# Fitting a nanobody to a bacterial PE-PGRS family protein

This site on a bacterial PE-PGRS family protein mixes hydrophobic side chains with charges and exposed backbone, spread over helix, strand and loop. A binder has to cover the greasy parts while compensating the polar groups it takes away from water.

The target sequence: MITVNVKPGSKKGPLVQTHDDGTLTIYVPERAVDGKANEAVTKLLAAHLGVPKSRLELVSGATARVKRFRVTP

The starting binder, a 118-residue nanobody: QVQLVESGGGLVQPGGSLRLSCAASGFTFSKSAMTWVRQAPGKGPEWIAVILGNIEFYRTDSTKGRFTISRDNAKNTLYLQMTSLKPEDTALYYCAKGSDTGDGPAYRGPGTQVTVSS

Modelled complex:
């Protein structure tokens, strides 16, 4: 499981930061945490990890700032 | 500028072990996810393992059983410990740093060749 803290409406975005405990902060310029924001977060996470986007599954937090992803085989 | 240089590859017999290293510079290594990728002749690139902070993800259970990804942030070095090597593990192995903004290129090193043969 990968835990992502989303910072919406951020001028820093798009930006991914990885913390020592393996959690991430992802800054996006979009102000709402919704389906379009979820797609943007998934794309940035995949690019940050260097894995295909199809290998990432959002498992919780679809409408929340704290989201959890699974890396699938 | 981002620089990644792999080492530790070579020719090894089936069942053997190798430890690959990836020396990193030009970015904040401790804050980056790092990935080992391999590419066999005539095949596309295959990610093997990702380390995110100090939490590891492996593509398959078989890889998890034989390979260990690790990092030493004090030395800016990424490692892949490989054991129980099989001929199908023969490939060019390289480390990669993904984009932090989604816009820039992914960075990879030139790779180190691993050849597993009798």
């Amino acid at each position: 499981m990968i835990t992502v803290n989303v910072k919406p409406g951020s001028k820093k975005g798009p930006l991914v930061q990885t913390h020592d405990d393996g959690t991430l902060t992802i800054y996006v310029p979009e102000r709402a945490v919704d389906g379009k924001a979820n797609e943007a977060v998934t794309k940035l996470l995949a690019a940050h990890l260097g894995v295909p986007k199809s290998r990432l599954e959002l498992v919780s937090g679809a409408t929340a700032r704290v989201k959890r992803f699974r890396v699938t085989p | 500028q981002v620089q990644l240089v792999e080492s530790g590859g070579g020719l090894v017999q089936p069942g053997g072990s190798l430890r690959l290293s990836c020396a990193a510079s030009g970015f904040t290594f401790s804050k980056s996810a790092m990935t080992w990728v391999r590419q066999a002749p005539g095949k596309g690139p295959e990610w093997i393992a990702v380390i995110l902070g100090n939490i590891e993800f492996y593509r398959t259970d078989s890889t998890k059983g034989r390979f260990t990804i690790s990092r030493d942030n004090a030395k800016n070095t990424l490692y892949l410990q490989m054991t129980s090597l099989k001929p199908e593990d023969t490939a060019l192995y390289y480390c990669a740093k993904g984009s932090d903004t989604g816009d820039g290129p992914a960075y990879r090193g030139p790779g180190t060749q691993v050849t597993v043969s009798s």

Every structure and outcome here was computed, and no affinity was measured. A script made each candidate by mutating the best design so far, which I call the template. Numbering is sequential along each chain rather than by an antibody scheme.

## 1. Position 55

The isoleucine 55 to valine variant was predicted to bind more tightly than the starting design, and became the template. In CDR2, isoleucine had only grazed the target's Asp21 and Gly22, whereas valine settled against Gly22. The shorter branched side chain probably fitted this turn better, although the binder's Leu52 lost contact with target Leu24.

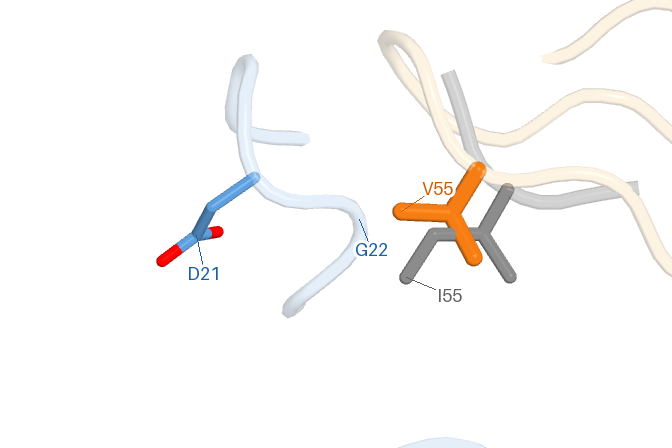
Isoleucine 55 (gray) to valine (orange), with target Asp21 and Gly22 in blue. In every panel, a dashed line is a polar contact in that particular model; the text goes by what most predictions agree on, which may be fewer bonds.

## 2. Positions 52, 53 and 102

With leucine 52 to isoleucine, glycine 53 to arginine and glycine 102 to proline, the nanobody became a tighter predicted binder, and all three were kept. Where glycine had hardly reached the target, Arg53 lay along Thr18, His19 and Asp20, hydrogen-bonding to the side chain and backbone of Thr18 and forming a salt bridge with Asp20. In CDR3, Pro102 met target Pro14, Lys43 and Leu44. Ile52 retained target Ile2, Thr18 and Leu49 but left Gly22.

Elsewhere, the binder's Lys31 backbone gained a hydrogen bond to target Thr18, while its Thr35 lost one to the target's Leu49 backbone. This candidate alone could not apportion the credit.

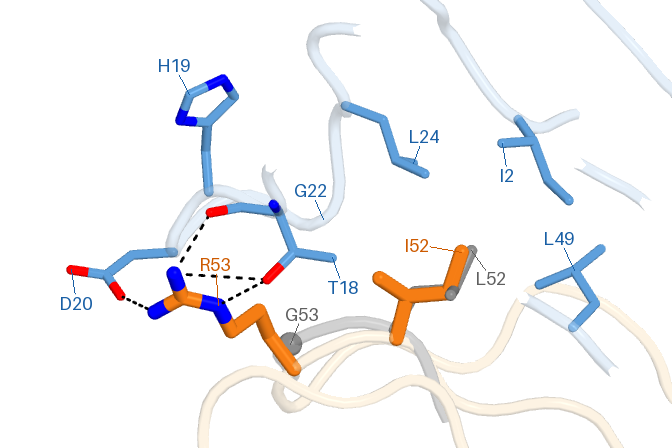
Leucine 52 to isoleucine and glycine 53 to arginine, near target Ile2, Thr18, His19, Asp20 and Leu49.

## 3. Position 98

Once glycine 98 to leucine was introduced, the modelled interaction weakened sharply, and the template stood. This CDR3 glycine had lightly touched target Ala47 through Gly50, at the end of a helix. The variant could not be placed reliably, perhaps because leucine had no room there.

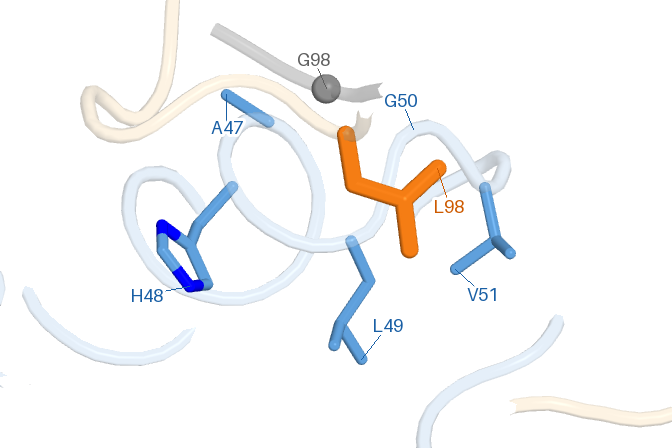
Glycine 98 to leucine, laid onto the template's pose beside target Ala47 through Val51.

## 4. Position 52

The isoleucine 52 to methionine variant was expected to bind less tightly than the template, and was dropped. Methionine kept target Thr18 and reached Leu24, but gave up Ile2 and Leu49; the binder's Lys31 also lost its bond to Thr18. A compact, branched side chain seemed to span this hydrophobic patch better than a long, flexible one.

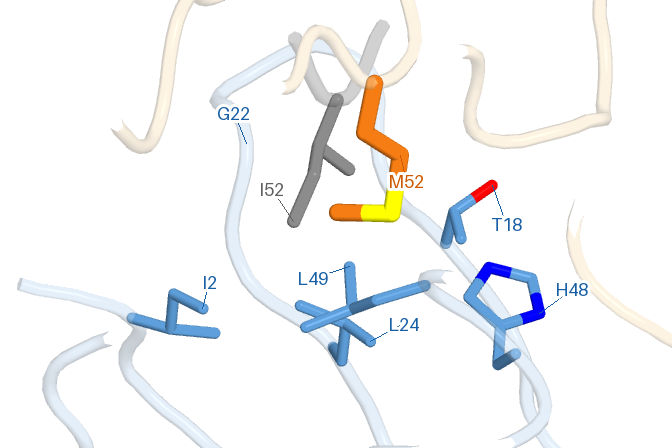
Isoleucine 52 to methionine, among target Ile2, Thr18, Leu24 and Leu49.

## 5. Position 53

Mutating arginine 53 to leucine made the nanobody a weaker predicted binder, so arginine stayed. Leucine touched target Asp20 but could supply neither the salt bridge to it nor the hydrogen bonds to Thr18, and the binder's Lys31 let go of Thr18 too. Hydrocarbon was apparently a poor partner for this polar stretch.

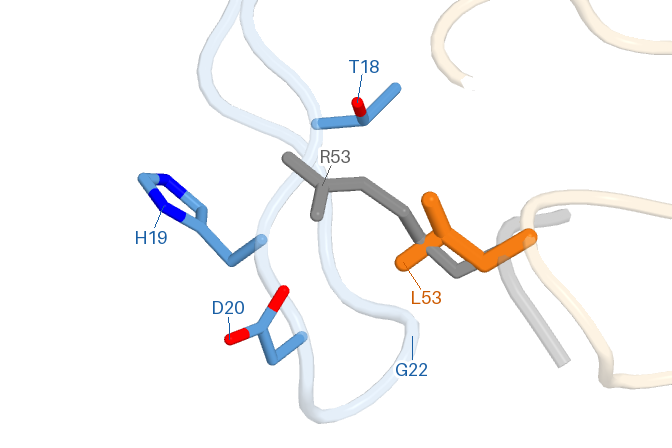
Arginine 53 to leucine, beside target Thr18, His19, Asp20 and Gly22.

## 6. Position 35

With threonine 35 to isoleucine, the computed interaction weakened, and the mutation was discarded. Isoleucine pressed on target Leu49, which threonine had only brushed, and the binder's Ala33 and Ser99 gained packing on target His48 and Ala47, respectively. The hydrogen bond from binder Lys31 to target Thr18 disappeared, but the contacts did not clearly explain the result.

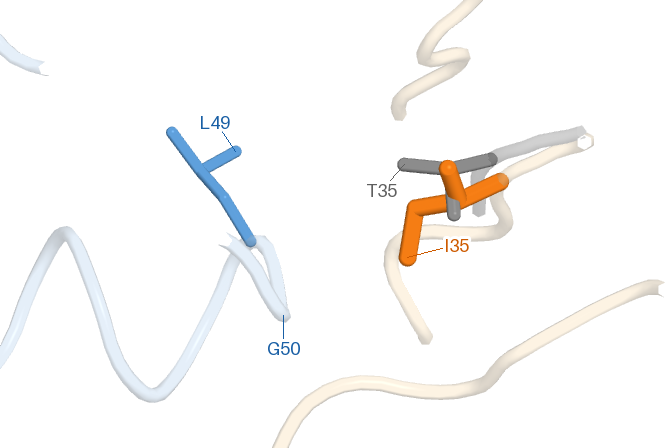
Threonine 35 to isoleucine, next to target Leu49 and Gly50.

## 7. Positions 98, 99 and 102

The variant combining glycine 98 to aspartate, serine 99 to aspartate and proline 102 to glutamate was predicted to bind far less tightly, and was set aside. No dependable pose emerged. In the template, Ser99 had bonded backbone to backbone with target Ala47 and His48, with Pro102 packed nearby. Burying carboxylates there could be costly, though their separate effects were unresolved.

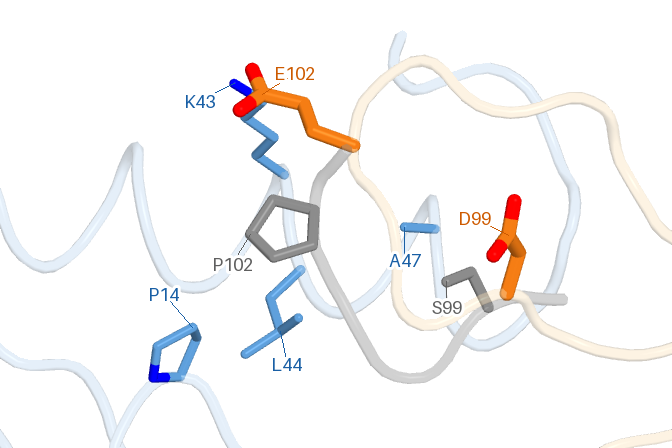
Proline 102 to glutamate and serine 99 to aspartate, laid onto the template's pose near target Pro14, Lys43, Leu44 and Ala47.

## 8. Position 98

Changing glycine 98 to isoleucine made the nanobody a much weaker binder in the model, and glycine was retained. The light contact with target Ala47 through Gly50 gave way to an uncertain placement. Branching nearer the backbone served no better than leucine had, consistent with a lack of space.

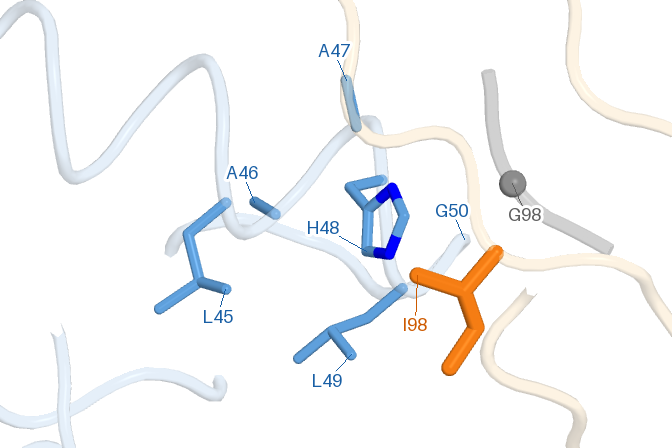
Glycine 98 to isoleucine, overlaid on the template's pose beside target Leu45 through Gly50.

## 9. Position 55

Once valine 55 to threonine was introduced, the predicted interaction weakened, so valine remained. Threonine lost the packing on target Gly22 and merely skimmed Asp21, and binder Lys31 again lost its bond to target Thr18. Threonine is nearly valine's shape, with a hydroxyl replacing a methyl, which suggested that nonpolar character mattered here as well as size.

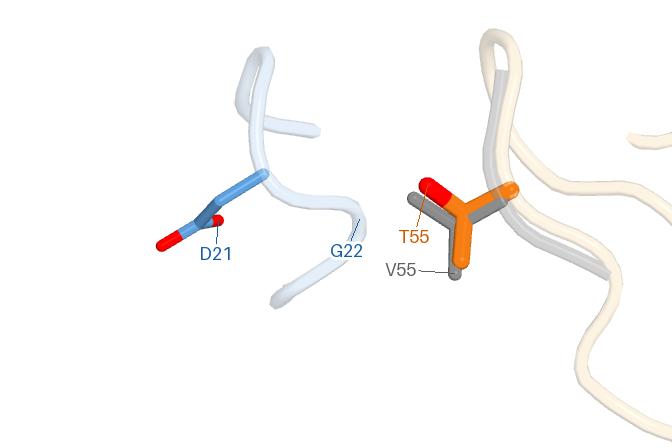
Valine 55 to threonine, beside target Asp21 and Gly22.

## 10. Position 57

The phenylalanine 57 to lysine variant was expected to bind more tightly, and became the template. The ring had rested on target Met1, Ile2 and Gly22. Lysine kept the packing on Ile2 and Gly22 and added a hydrogen bond to the Gly22 backbone, while binder Thr35 regained its bond to target Leu49. Lysine's methylenes plausibly replaced much of the ring's packing, with its amine offering a donor that phenylalanine lacks.

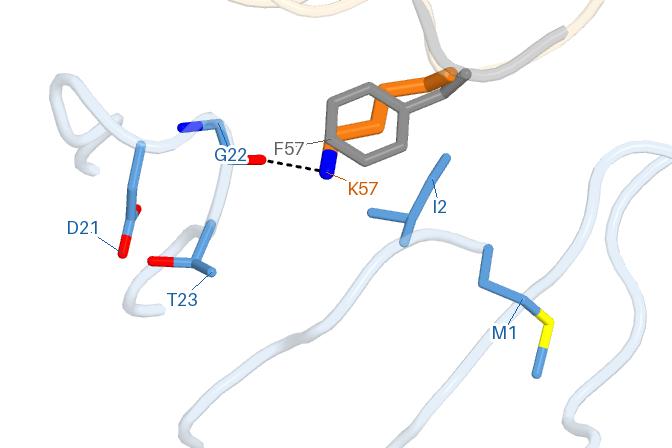
Phenylalanine 57 to lysine, near target Met1, Ile2 and Gly22.

## 11. Positions 33, 98 and 102

With alanine 33 to glycine, glycine 98 to aspartate and proline 102 to leucine, the nanobody became a far weaker predicted binder, and none was kept. Ala33 had lain against target Leu49, and Pro102 against target Pro14 and Leu44. Without a trustworthy pose, their replacements could not be assessed, though earlier candidates made position 98 a suspect.

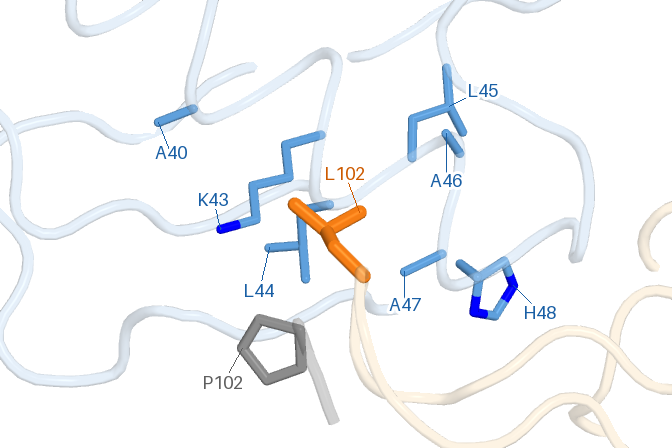
Proline 102 to leucine, laid onto the template's pose near target Lys43, Leu44 and Ala47.

## 12. Position 98

With glycine 98 to aspartate alone, the modelled interaction weakened greatly, leaving the template unchanged. Where glycine had sat beside the end of the target helix, no reliable arrangement was found. This mutation could therefore have accounted for the losses in candidates 7 and 11, although that did not show their other mutations to be harmless.

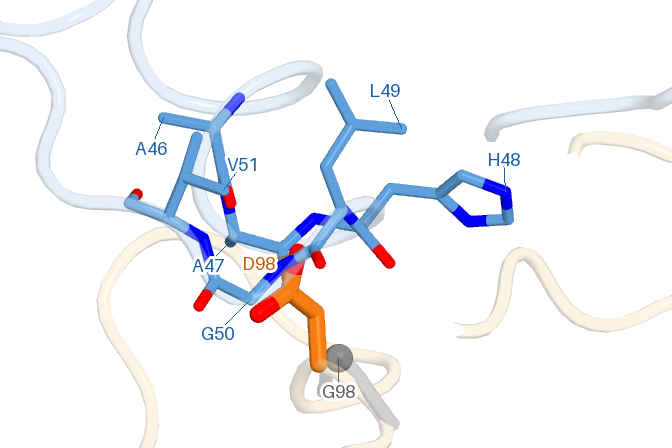
Glycine 98 to aspartate, overlaid on the template's pose beside target Ala46 through Val51.

## 13. Positions 53, 57 and 102

The variant carrying arginine 53 to glycine, lysine 57 to leucine and proline 102 to alanine was predicted to bind less tightly, and was dropped. Gly53 forfeited the polar bonds to target Thr18 and Asp20. Leu57 preserved lysine's packing but not its bond to target Gly22, and Ala102 held target Leu44 but not Pro14. New backbone hydrogen bonds, from binder Asn54 to target Asp20 and binder Gly98 to target His48, apparently did not compensate.

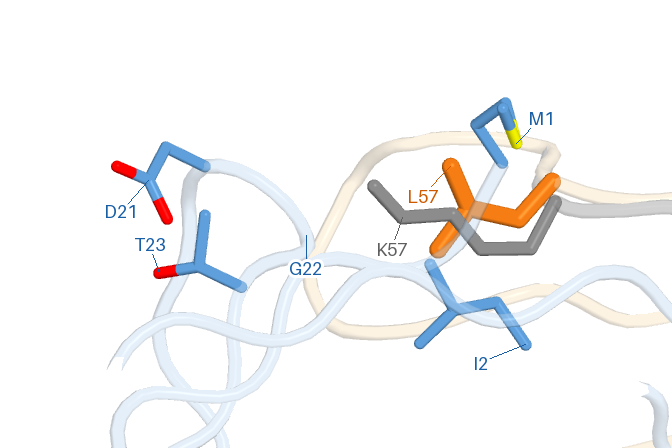
Lysine 57 to leucine, near target Met1, Ile2 and Gly22.

## 14. Position 53

Arginine 53 to leucine, now on the template containing Lys57, made the nanobody a much weaker predicted binder, and was again rejected. Leucine touched target Thr18 and Asp20 without arginine's hydrogen bonds or salt bridge. Its neighbors loosened too: Ile52 left target Thr18 and Gly22, and binder Val55 left Gly22. Arginine may thus have helped seat the whole of CDR2.

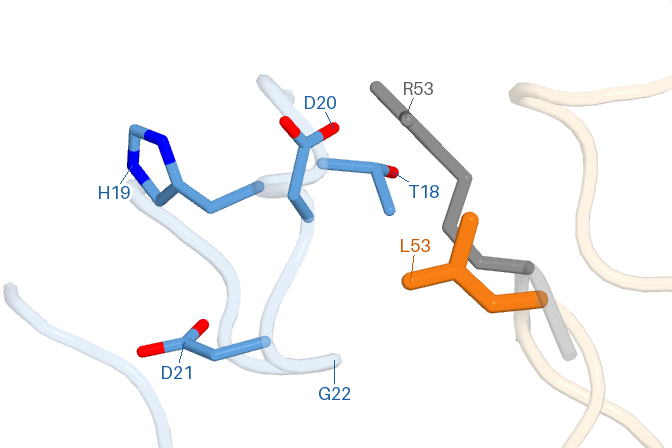
Arginine 53 to leucine, alongside target Thr18 through Gly22.

## 15. Position 33

Once alanine 33 to serine was introduced, the computed interaction strengthened greatly, and this candidate became the template. Alanine, in CDR1, had contacted target Leu49; serine instead lay against His48 and hydrogen-bonded to it. The binder's Gly98 also gained a backbone-to-backbone bond with that histidine. The small hydroxyl probably satisfied the imidazole without crowding CDR3.

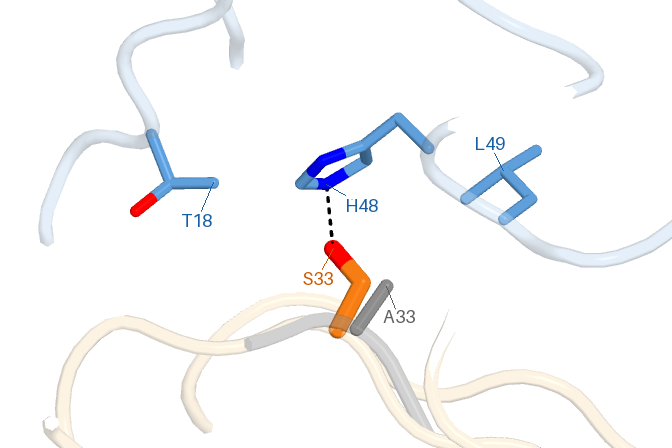
Alanine 33 to serine, with target Thr18, His48 and Leu49.

## 16. Position 98

The glycine 98 to phenylalanine variant was expected to bind far less tightly, and was discarded. Glycine had been bonded to the target's His48 backbone, whereas the variant had no convincing pose. An aromatic ring presumably prevented so close an approach.

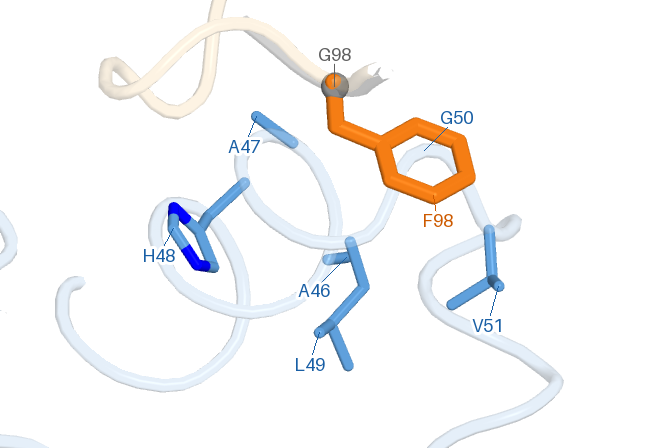
Glycine 98 to phenylalanine, laid onto the template's pose beside target Ala46 through Val51.

## 17. Position 53

Changing arginine 53 to lysine made the nanobody a far weaker binder in the model, so arginine was kept. Lysine preserved the packing along target Thr18, His19 and Asp20, and even the salt bridge. It lost the hydrogen bonds to Thr18, however, and binder Gly98 lost its bond to target His48. Positive charge alone seemed insufficient, pointing to the broad array of donors on arginine's guanidinium.

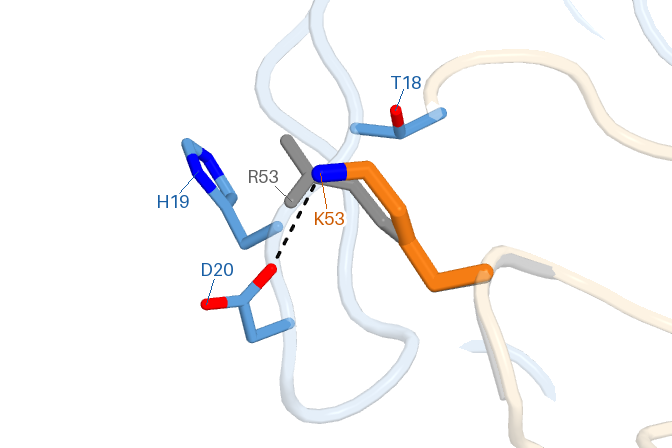
Arginine 53 to lysine, against target Thr18, His19 and Asp20.

## 18. Positions 31, 58 and 98

With lysine 31 to asparagine, tyrosine 58 to isoleucine and glycine 98 to isoleucine, the predicted interaction weakened severely, and the template stood. These positions had engaged target Thr18, Val71 and His48, respectively, but the variant could not be positioned with confidence. Ile98 had been similarly damaging alone, so little could be learned about the other two.

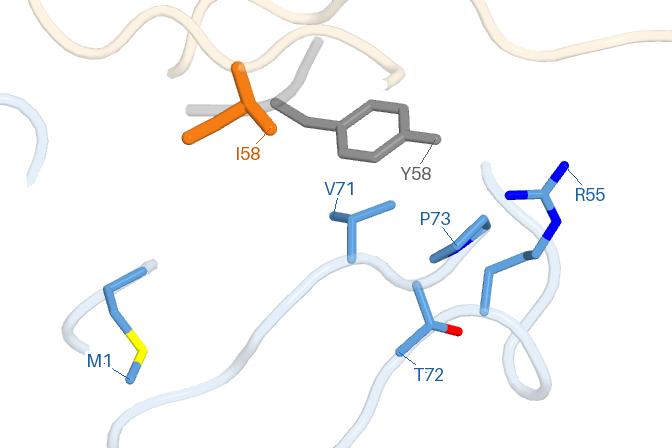
Tyrosine 58 to isoleucine, overlaid on the template's pose near target Met1, Arg55 and Val71.

## The final design and what the target favored

Candidate 15 was the best overall, with a confidently modelled interface and much stronger predicted binding than the start. It carried alanine 33 to serine, leucine 52 to isoleucine, glycine 53 to arginine, isoleucine 55 to valine, phenylalanine 57 to lysine and glycine 102 to proline.

Its sequence: QVQLVESGGGLVQPGGSLRLSCAASGFTFSKSSMTWVRQAPGKGPEWIAVIIRNVEKYRTDSTKGRFTISRDNAKNTLYLQMTSLKPEDTALYYCAKGSDTPDGPAYRGPGTQVTVSS

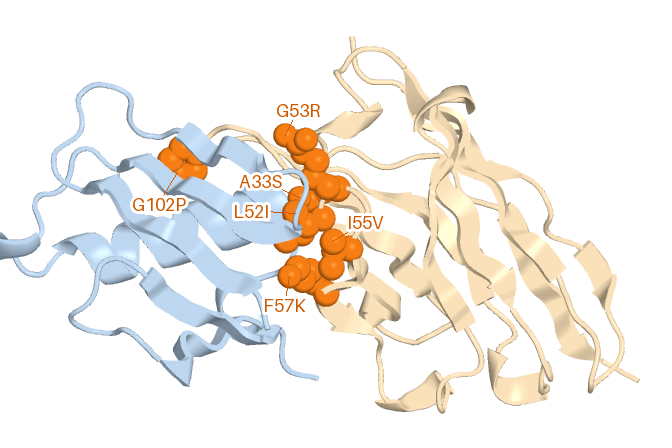
The final complex, with the target pale blue, the binder pale orange and the side chains that differ from the start as orange spheres.

The predictions favored well-placed hydrogen bonds around compact hydrophobic packing. The clearest preferences were for arginine at binder position 53, joining target Thr18 and Asp20, and serine at 33, partnering target His48. Branched nonpolar residues suited the rest of that surface: Ile52 against target Ile2 and Leu49, and Val55 against target Gly22. Binder Lys57 combined packing with a hydrogen bond to the target backbone, at Met1 in the final model.

Along the target helix, the models favored glycine at binder position 98, whose backbone, with that of Ser99, bonded to the helix end. Binder Pro102 covered target Pro14, Lys43 and Leu44, though it was never tested alone. The binder's unchanged Lys31, Trp47, Tyr58 and Asp103 completed the interface, chiefly at target Thr18, the Gly50 to Pro52 loop, Val71 and Lys43, respectively.

The predictions argued against methionine at 52, threonine at 55, isoleucine at 35, and replacing Arg53 even with lysine. Most consistently, they disfavored every side chain tried in place of Gly98, whether aliphatic, aromatic or acidic.